Researcher: A tryptophan stands out in this site on GTP cyclohydrolase III from Pyrobaculum arsenaticum. The target sequence is: MHKVVLISLRGYREWTESLGPRREHIIQKVQARIHGALWSSFTAVGALPHHFRYDYLIALANNVPRHWIDTAVAKIRRSSPVEVDYCIGMGETPLDAYRSCGEHKEGKESNAVVAHVDIVNSTDATRINGPIHTYLRALDMLRTAAGACEDVGCIAFYLGGDNMVVYLPEPKAIYALLDRVEAPVRAGVGVSPRPYTAFVKATKGLDALRAENKTGVKVVR

The starting 74-residue minibinder is: GEDITIELTVSKSEVERVVKEIIKKAIEEAKKDPNNELYIDIEQDRNYVFINIYIFNKKDDEKDIAIYVMIKIQ

Co-folded model of the target and the binder:
Amino acid sequence: MHKVVLISLRGYREWTESLGPRREHIIQKVQARIHGALWSSFTAVGALPHHFRYDYLIALANNVPRHWIDTAVAKIRRSSPVEVDYCIGMGETPLDAYRSCGEHKEGKESNAVVAHVDIVNSTDATRINGPIHTYLRALDMLRTAAGACEDVGCIAFYLGGDNMVVYLPEPKAIYALLDRVEAPVRAGVGVSPRPYTAFVKATKGLDALRAENKTGVKVVR
Amino acid sequence: GEDITIELTVSKSEVERVVKEIIKKAIEEAKKDPNNELYIDIEQDRNYVFINIYIFNKKDDEKDIAIYVMIKIQ
């Protein structure tokens, strides 16, 4: 089974409203601090984190001991303006693990499977058409991938530029995802017990495709 | 590929020596095969040091090793 840590910022909306109408720059600075703590703490324990909605954070945490997760959460608490709760979910897919958060499912933790995806020729398109054009293309890719993830059981996040990360249930699920994406993309897919190792392997596969000027999918086990 | 988990408890006066010895051993292990590439990440947070060691083989992914070390400083 896959394992997910869902982190919630308790009372976040109330906290933001308490700052008054001149709040957005304060919120964005605080979020940058929290996102920094998230990545440093969770990758140190071999998990693969991401933020979303600003009031939630998530991590793929296959084969990460519970007390290691606790050290990572403690760092996030020290960076948060509000109380922080978390739950652990387990499921047959990353999406099922998220849905099962706090249900105390037990079972053998499988290898993590992670995709690192980019849009082909993004640097040239940005130079020619501008960064707003390629940003809109990346948002369209993310929306399409996130929609497909409902059927596939994956979870997708924007990494910046024209890059996306996907928590996958299994390596072959990348093909179901990419069949839905209209832009020409390539993907490295990594497989390893720890999610951050799987992501490093995914990036290794993606870089190999870039270096050989190839499209498609490269799986690194 | 293989993932290894190591936990240690080390006194404050010994932590630098232990970290250096771990790095030295990682370098020695990587040198056993000329196709190995070594990557090390170190993160300190209060009384914890995390050392993440990746030894990835250019020719054979089955030889890839990741080592996750947590050192608690006491």
């Amino acid at each position: 089974m896959h394992k997910v840590v869902l982190i919630s910022l308790r009372g976040y909306r109330e906290w933001t409203e308490s700052l008054g109408p001149r709040r957005e720059h304060i919120i964005q600075k605080v979020q940058a601090r929290i996102h920094g703590a998230l990545w440093s703490s969770f990758t140190a324990v071999g998990a693969l984190p991401h933020h979303f909605r600003y009031d939630y954070l998530i991590a793929l945490a296959n084969n990460v001991p519970r007390h290691w997760i606790d050290t990572a959460v403690a760092k996030i608490r020290r960076s948060s303006p509000v109380e922080v709760d978390y739950c652990i979910g387990m499921g047959e897919t990353p999406l099922d693990a998220y849905r099962s958060c706090g249900e105390h499912k037990e079972g053998k933790e499988s290898n993590a499977v992670v995709a690192h995806v980019d849009i082909v020729n993004s640097t040239d398109a940005t130079r020619i058409n501008g960064p707003i054009h390629t940003y809109l293309r990346a948002l369209d890719m993310l929306r399409t991938a996130a929609g497909a993830c409902e059927d596939v059981g994956c979870i997708a996040f924007y990494l910046g530029g024209d890059n996306m990360v996907v928590y996958l249930p299994e390596p072959k699920a990348i093909y179901a995802l990419l069949d839905r994406v209209e832009a020409p993309v390539r993907a490295g897919v990594g497989v390893s017990p720890r999610p951050y190792t799987a992501f490093v392997k995914a990036t290794k596969g993606l870089d190999a495709l870039r270096a050989e000027n190839k499209t498609g999918v490269k799986v690194v086990r | 590929g293989e993932d290894i988990t190591i936990e240690l408890t080390v006194s404050k006066s010994e932590v630098e020596r232990v970290v250096k010895e771990i790095i030295k051993k990682a370098i020695e292990e990587a040198k056993k095969d000329p196709n190995n590439e070594l990557y090390i990440d170190i993160e300190q947070d209060r009384n914890y040091v995390f050392i993440n060691i990746y030894i990835f083989n250019k020719k054979d992914d089955e030889k890839d090793i990741a080592i996750y070390v947590m050192i608690k400083i006491q």

How do they meet?

Modeller: The binder's sheet lies across target helices, with its T5, E7, Y68 and M70 against that tryptophan, target W68. Every structure and binding outcome here is computed, and none is measured.

Researcher: Each round makes substitutions in the best binder so far, the baseline. Is E43Q going to bind worse?

Modeller: No, it is predicted to bind slightly better and becomes the baseline. The glutamate's salt bridge to target K75 and contact with A44 give way to a hydrogen bond with the target's S40 backbone. An amide can donate to a backbone carbonyl, which may explain the gain.

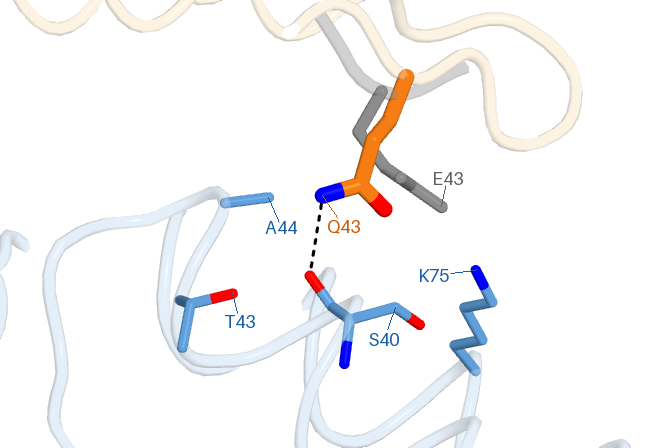
E43Q beside target S40, A44 and K75, with the old side chain gray, the new one orange and target residues blue. These views use one predicted model apiece and draw its polar contacts as dashes; a bond that most other predictions lack is treated as absent in the text.

Researcher: Does T5W+Y68V favour or disfavour binding?

Modeller: It disfavours predicted binding. Binder Y68 touches target V45, G46, W68 and R194 and hydrogen-bonds to T197, whereas valine reaches only W68. Binder W5 rests on target P193 and R194 but loses threonine's hydrogen bond to R194. Either loss could matter.

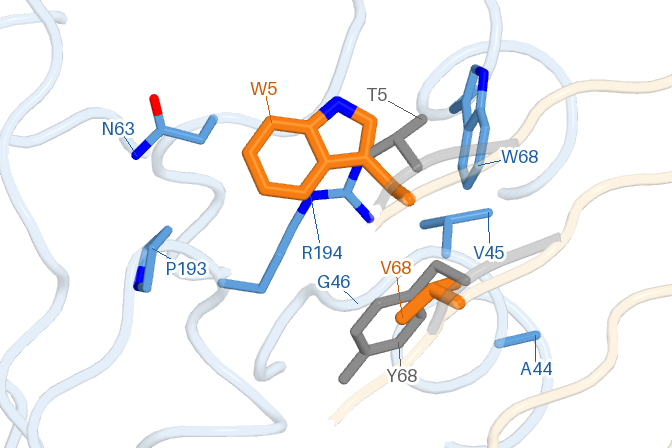
T5W+Y68V among target V45, G46, W68, P193 and R194.

Researcher: Where does D61Q stand against the baseline?

Modeller: Level in the predictions, so it is not kept. This loop residue trades a salt bridge with target K204 for a hydrogen bond to the R221 backbone, perhaps in compensation. Binder D64 also loses its bridge.

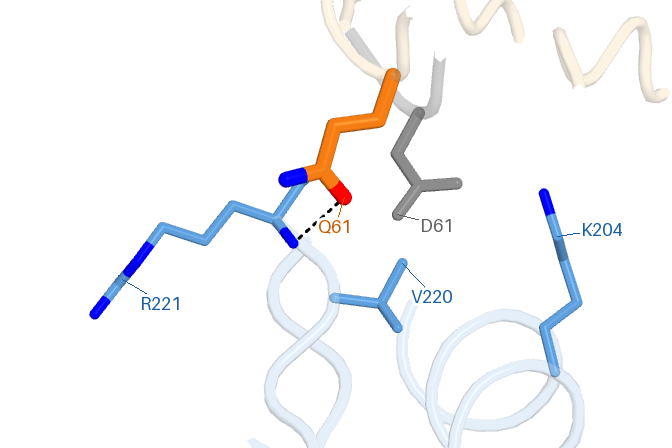
D61Q near target K204, V220 and R221.

Researcher: Will Y48H+N52Q bind worse?

Modeller: Yes, worse, as modelled. On the binder's third strand, histidine still touches target T71, while glutamine keeps the bond to target A44's backbone but drops T43's. Binder D3 and Q43 lose hydrogen bonds too, leaving the cause unresolved.

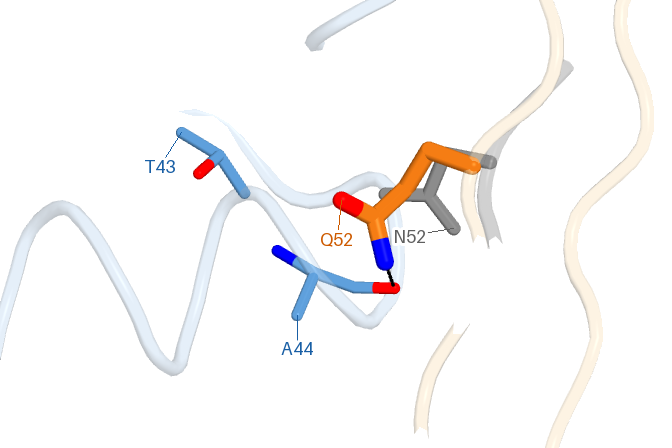
N52Q beside target T43 and A44.

Researcher: Comment on whether N52Q+F56L favours binding.

Modeller: It favours predicted binding, and both substitutions join the baseline. Binder Q52 again bonds to target A44's backbone. Further along the strand, leucine preserves the contact with target V200, which binder Y54 now also reaches. The smaller side chain may let its neighbour settle closer.

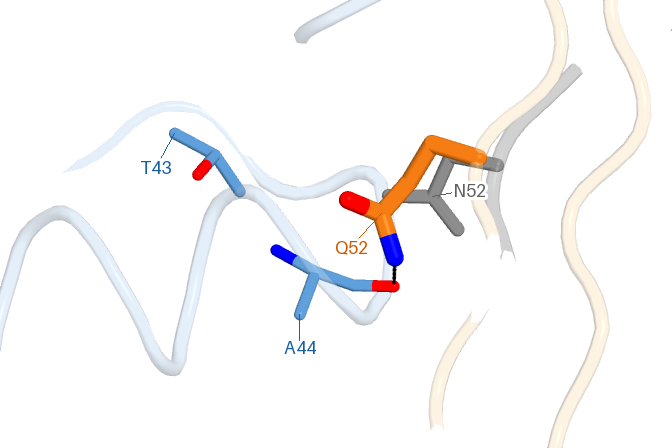
N52Q with target T43 and A44.

Researcher: How does R46E+Y54F compare?

Modeller: It is computed to be level, so the baseline stays. Glutamate removes a positive loop charge near target R78, but also the contact with it. Phenylalanine adds target T197 to the ring's contacts with Y196 and V200, while binder Q52 leaves target A44. These changes may cancel.

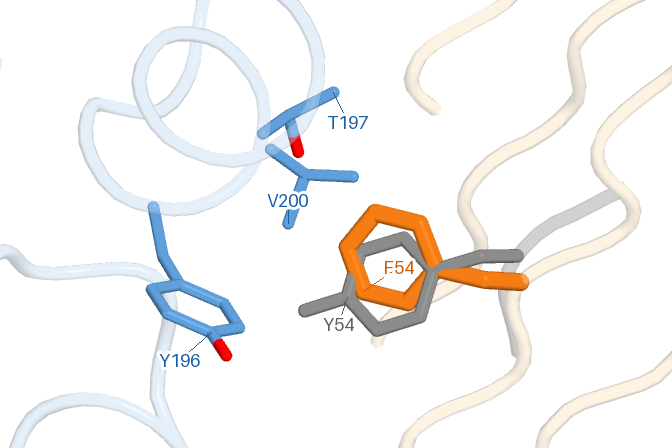
Y54F against target Y196, T197 and V200.

Researcher: Is E7D+K20R going to bind worse?

Modeller: No, about equally by prediction, and neither is kept. The shorter acid on the first strand still hydrogen-bonds to target H67 and W68. Position 20, on the binder's helix, has no lasting target contact either way.

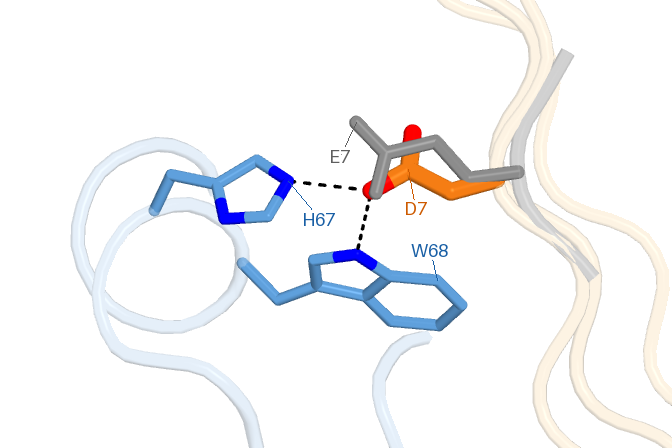
E7D beside target H67 and W68.

Researcher: Does Y54F+M70R help or hinder binding?

Modeller: It slightly hinders predicted binding. On the fourth strand, arginine stays against target W68 and adds a hydrogen bond to T71. As in the other Y54F round, the ring gains target T197 while binder Q52 leaves target A44. A charge may suit position 70 less than methionine does.

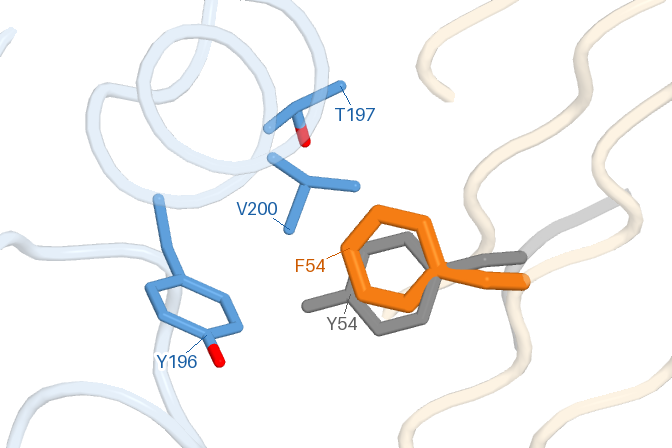
Y54F with target Y196, T197 and V200.

Researcher: Where does Q52L+Y54V stand?

Modeller: Level with the baseline in the model, and it is set aside. Leucine cannot make glutamine's bond to target A44 and moves onto Y196. Valine gives up target Y196 and only grazes V200, so leucine may be covering for the missing ring.

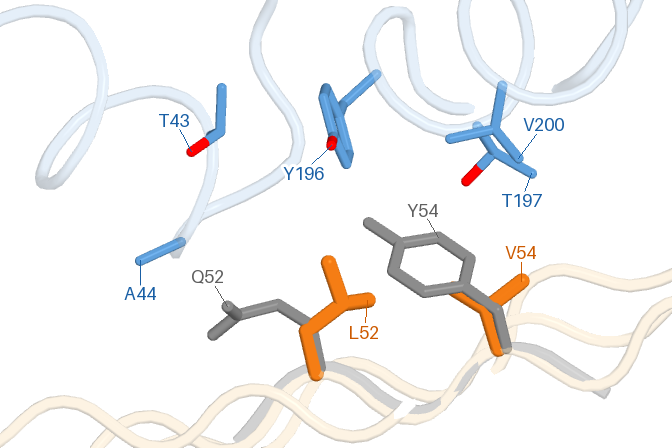
Q52L+Y54V near target A44, Y196 and V200.

Researcher: Will D3Q+D61E bind worse?

Modeller: Yes, slightly worse, as predicted. On the first strand, glutamine keeps aspartate's hydrogen bonds to target S192, T197 and the R194 backbone. The longer loop acid reaches target R221's backbone but loses the K204 salt bridge. D61Q loses that bridge without penalty, so these contacts don't fully explain the drop.

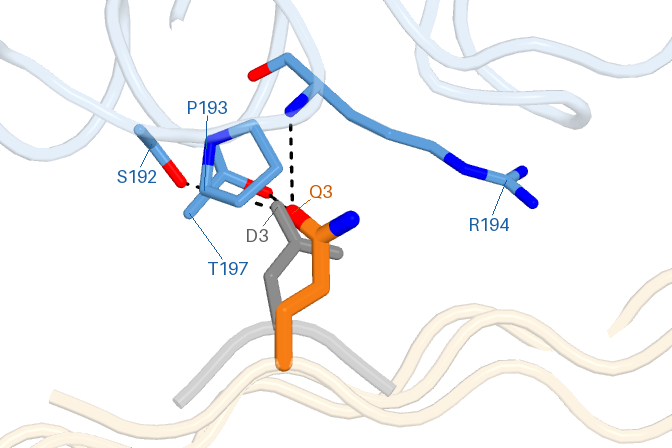
D3Q among target S192, P193, R194 and T197.

Researcher: Does Y68L favour or disfavour binding?

Modeller: It disfavours predicted binding. On the fourth strand, leucine only brushes target V45, G46, W68 and R194, and the hydrogen bonds to T197 vanish. This single substitution suggests that the pocket needs tyrosine's reach, its hydroxyl, or both.

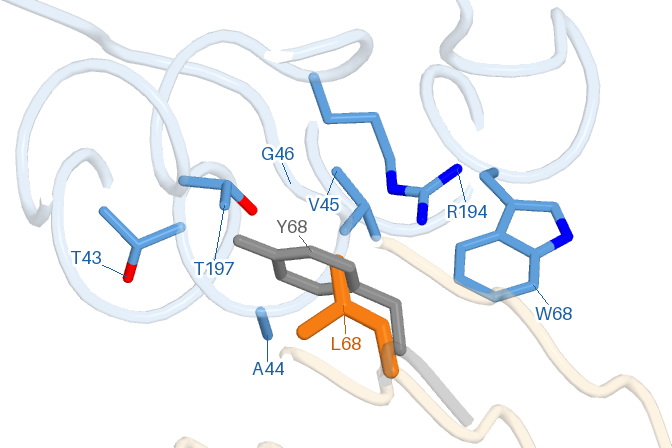
Y68L among target V45, G46, W68, R194 and T197.

Researcher: How does Q52L+M70S compare with the baseline?

Modeller: Far behind, in the predictions. Leucine again swaps target A44 for Y196. Serine still touches target W68 but offers much less nonpolar surface, and binder D3 loses its bond to target T197. Q52L is tolerated alongside Y54V, which casts suspicion on M70S without isolating it.

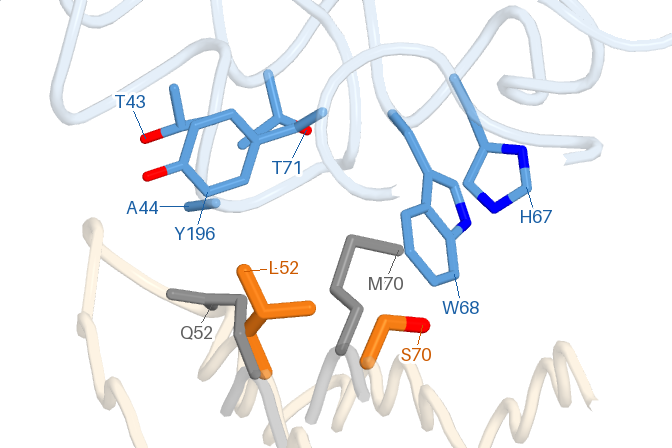
Q52L+M70S near target A44, W68, T71 and Y196.

Researcher: Is T5G+E7D going to bind worse?

Modeller: No, it is expected to bind better, and both are carried forward. Glycine loses threonine's bond to target R194 and hardly touches W68. Aspartate hydrogen-bonds to and rests against both target H67 and W68, and binder M70 gains target T71. E7D with K20R is level, so freeing space at position 5 may help, alone or with the shorter acid.

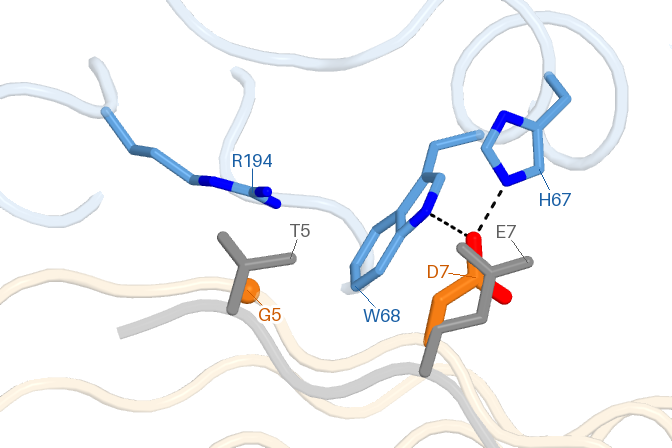
T5G+E7D beside target H67, W68 and R194.

Researcher: Comment on whether R46E+L56N favours binding.

Modeller: It neither favours nor disfavours predicted binding, and the baseline holds. Binder position 46 again disengages from target R78. Asparagine exchanges leucine's contact with target V200 for a hydrogen bond to K204, plausibly an even trade.

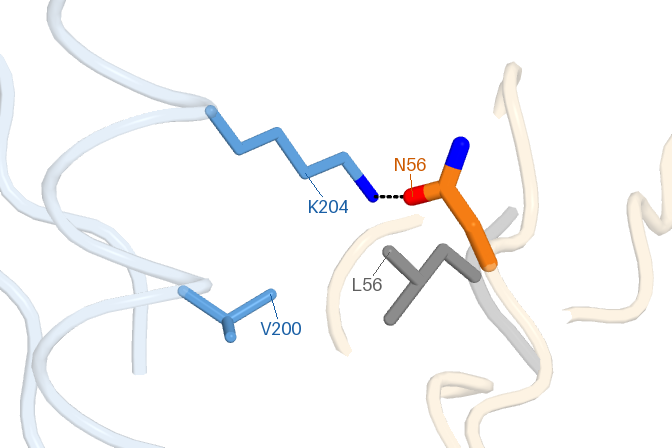
L56N near target V200 and K204.

Researcher: Where does V69I stand?

Modeller: Level, as computed, and it is not adopted. Either side chain on the fourth strand merely skims target W68, so the extra carbon probably has little to engage.

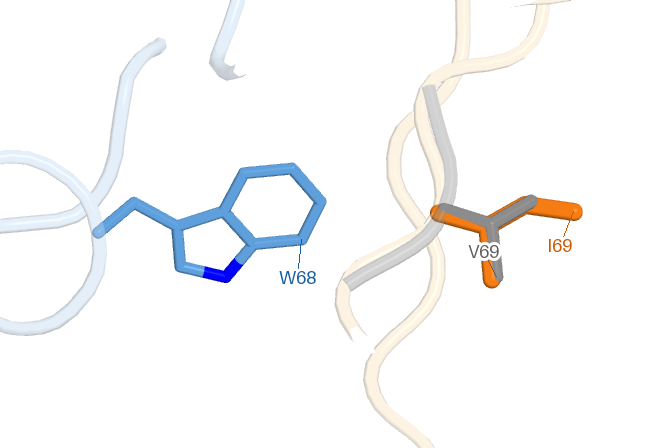
V69I near target W68.

Researcher: Will D3E+D7E bind worse?

Modeller: No, about equally in the model, so the aspartates stay. Binder E3 retains hydrogen bonds to target S192, T197 and the R194 backbone, as binder E7 does to target H67 and W68. Both positions seem to tolerate a longer acid.

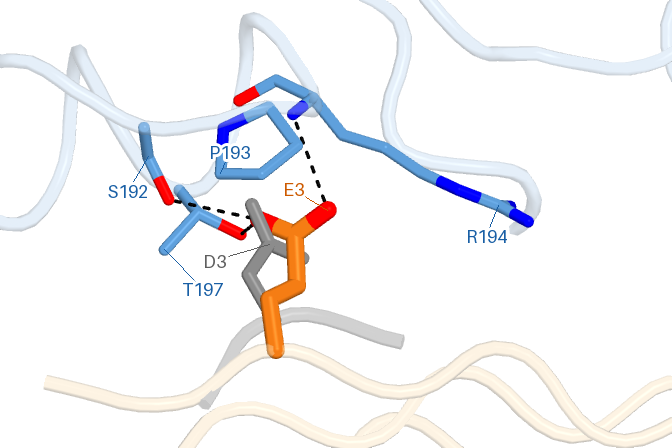
D3E among target S192, P193, R194 and T197.

Researcher: Does Q52N help or hinder binding?

Modeller: Neither, by prediction, so glutamine remains. The hydrogen bond shifts from target T43's backbone to A44's. Either amide appears adequate, hinting that the earlier N52Q+F56L gain owes more to leucine, though the baseline has since changed.

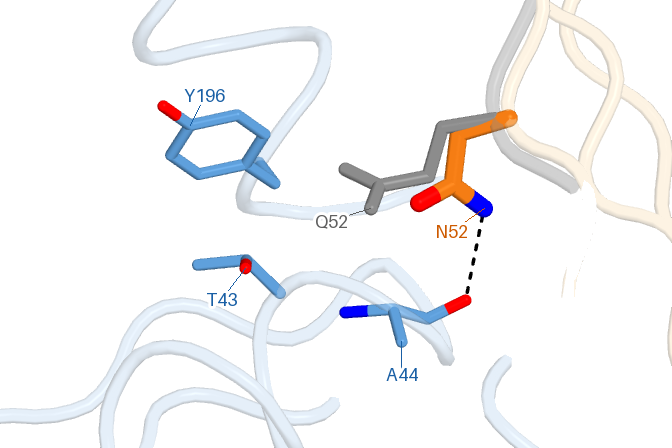
Q52N beside target T43, A44 and Y196.

Researcher: Which design is best overall?

Modeller: The one carrying T5G+E7D+E43Q+N52Q+F56L, predicted to bind far better than the start, with a confidently modelled interface. Its sequence is: GEDIGIDLTVSKSEVERVVKEIIKKAIEEAKKDPNNELYIDIQQDRNYVFIQIYILNKKDDEKDIAIYVMIKIQ

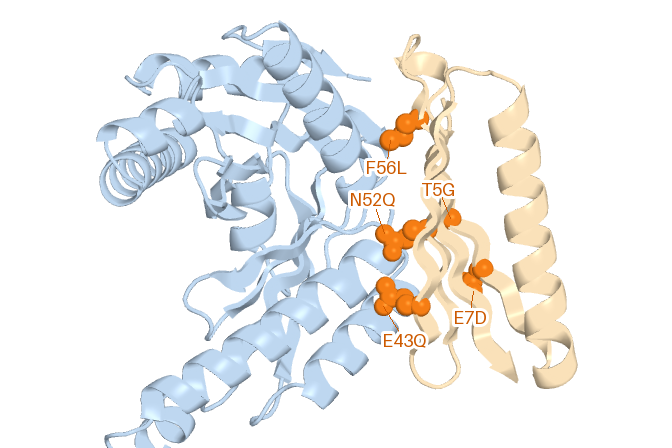
The final complex, with the target pale blue, the binder pale orange and side chains that differ from the start as orange spheres.

Researcher: What does this target want from a binder?

Modeller: The predictions favour tyrosine at binder position 68, lying among target V45, W68 and R194 and bonding to T197. Around target W68, they favour methionine at binder 70, and glycine at 5 paired with an acid at 7. An acid at binder 3 suits target S192 and T197.

Neutral amides at binder 43 and 52 suit the target's helical backbone at S40, T43 and A44. An aromatic ring at binder 54 and leucine at 56 cover target Y196 and V200, while binder D61 and D64 pair with target K204, although this region tolerates alternatives.

Avoid smaller aliphatic residues at binder 68, and be wary of serine or arginine at 70, histidine at 48 and glutamine at 3, each seen only in a losing pair. Reversing the charge at binder 46 brings no predicted gain in either pairing, despite the nearby target R78.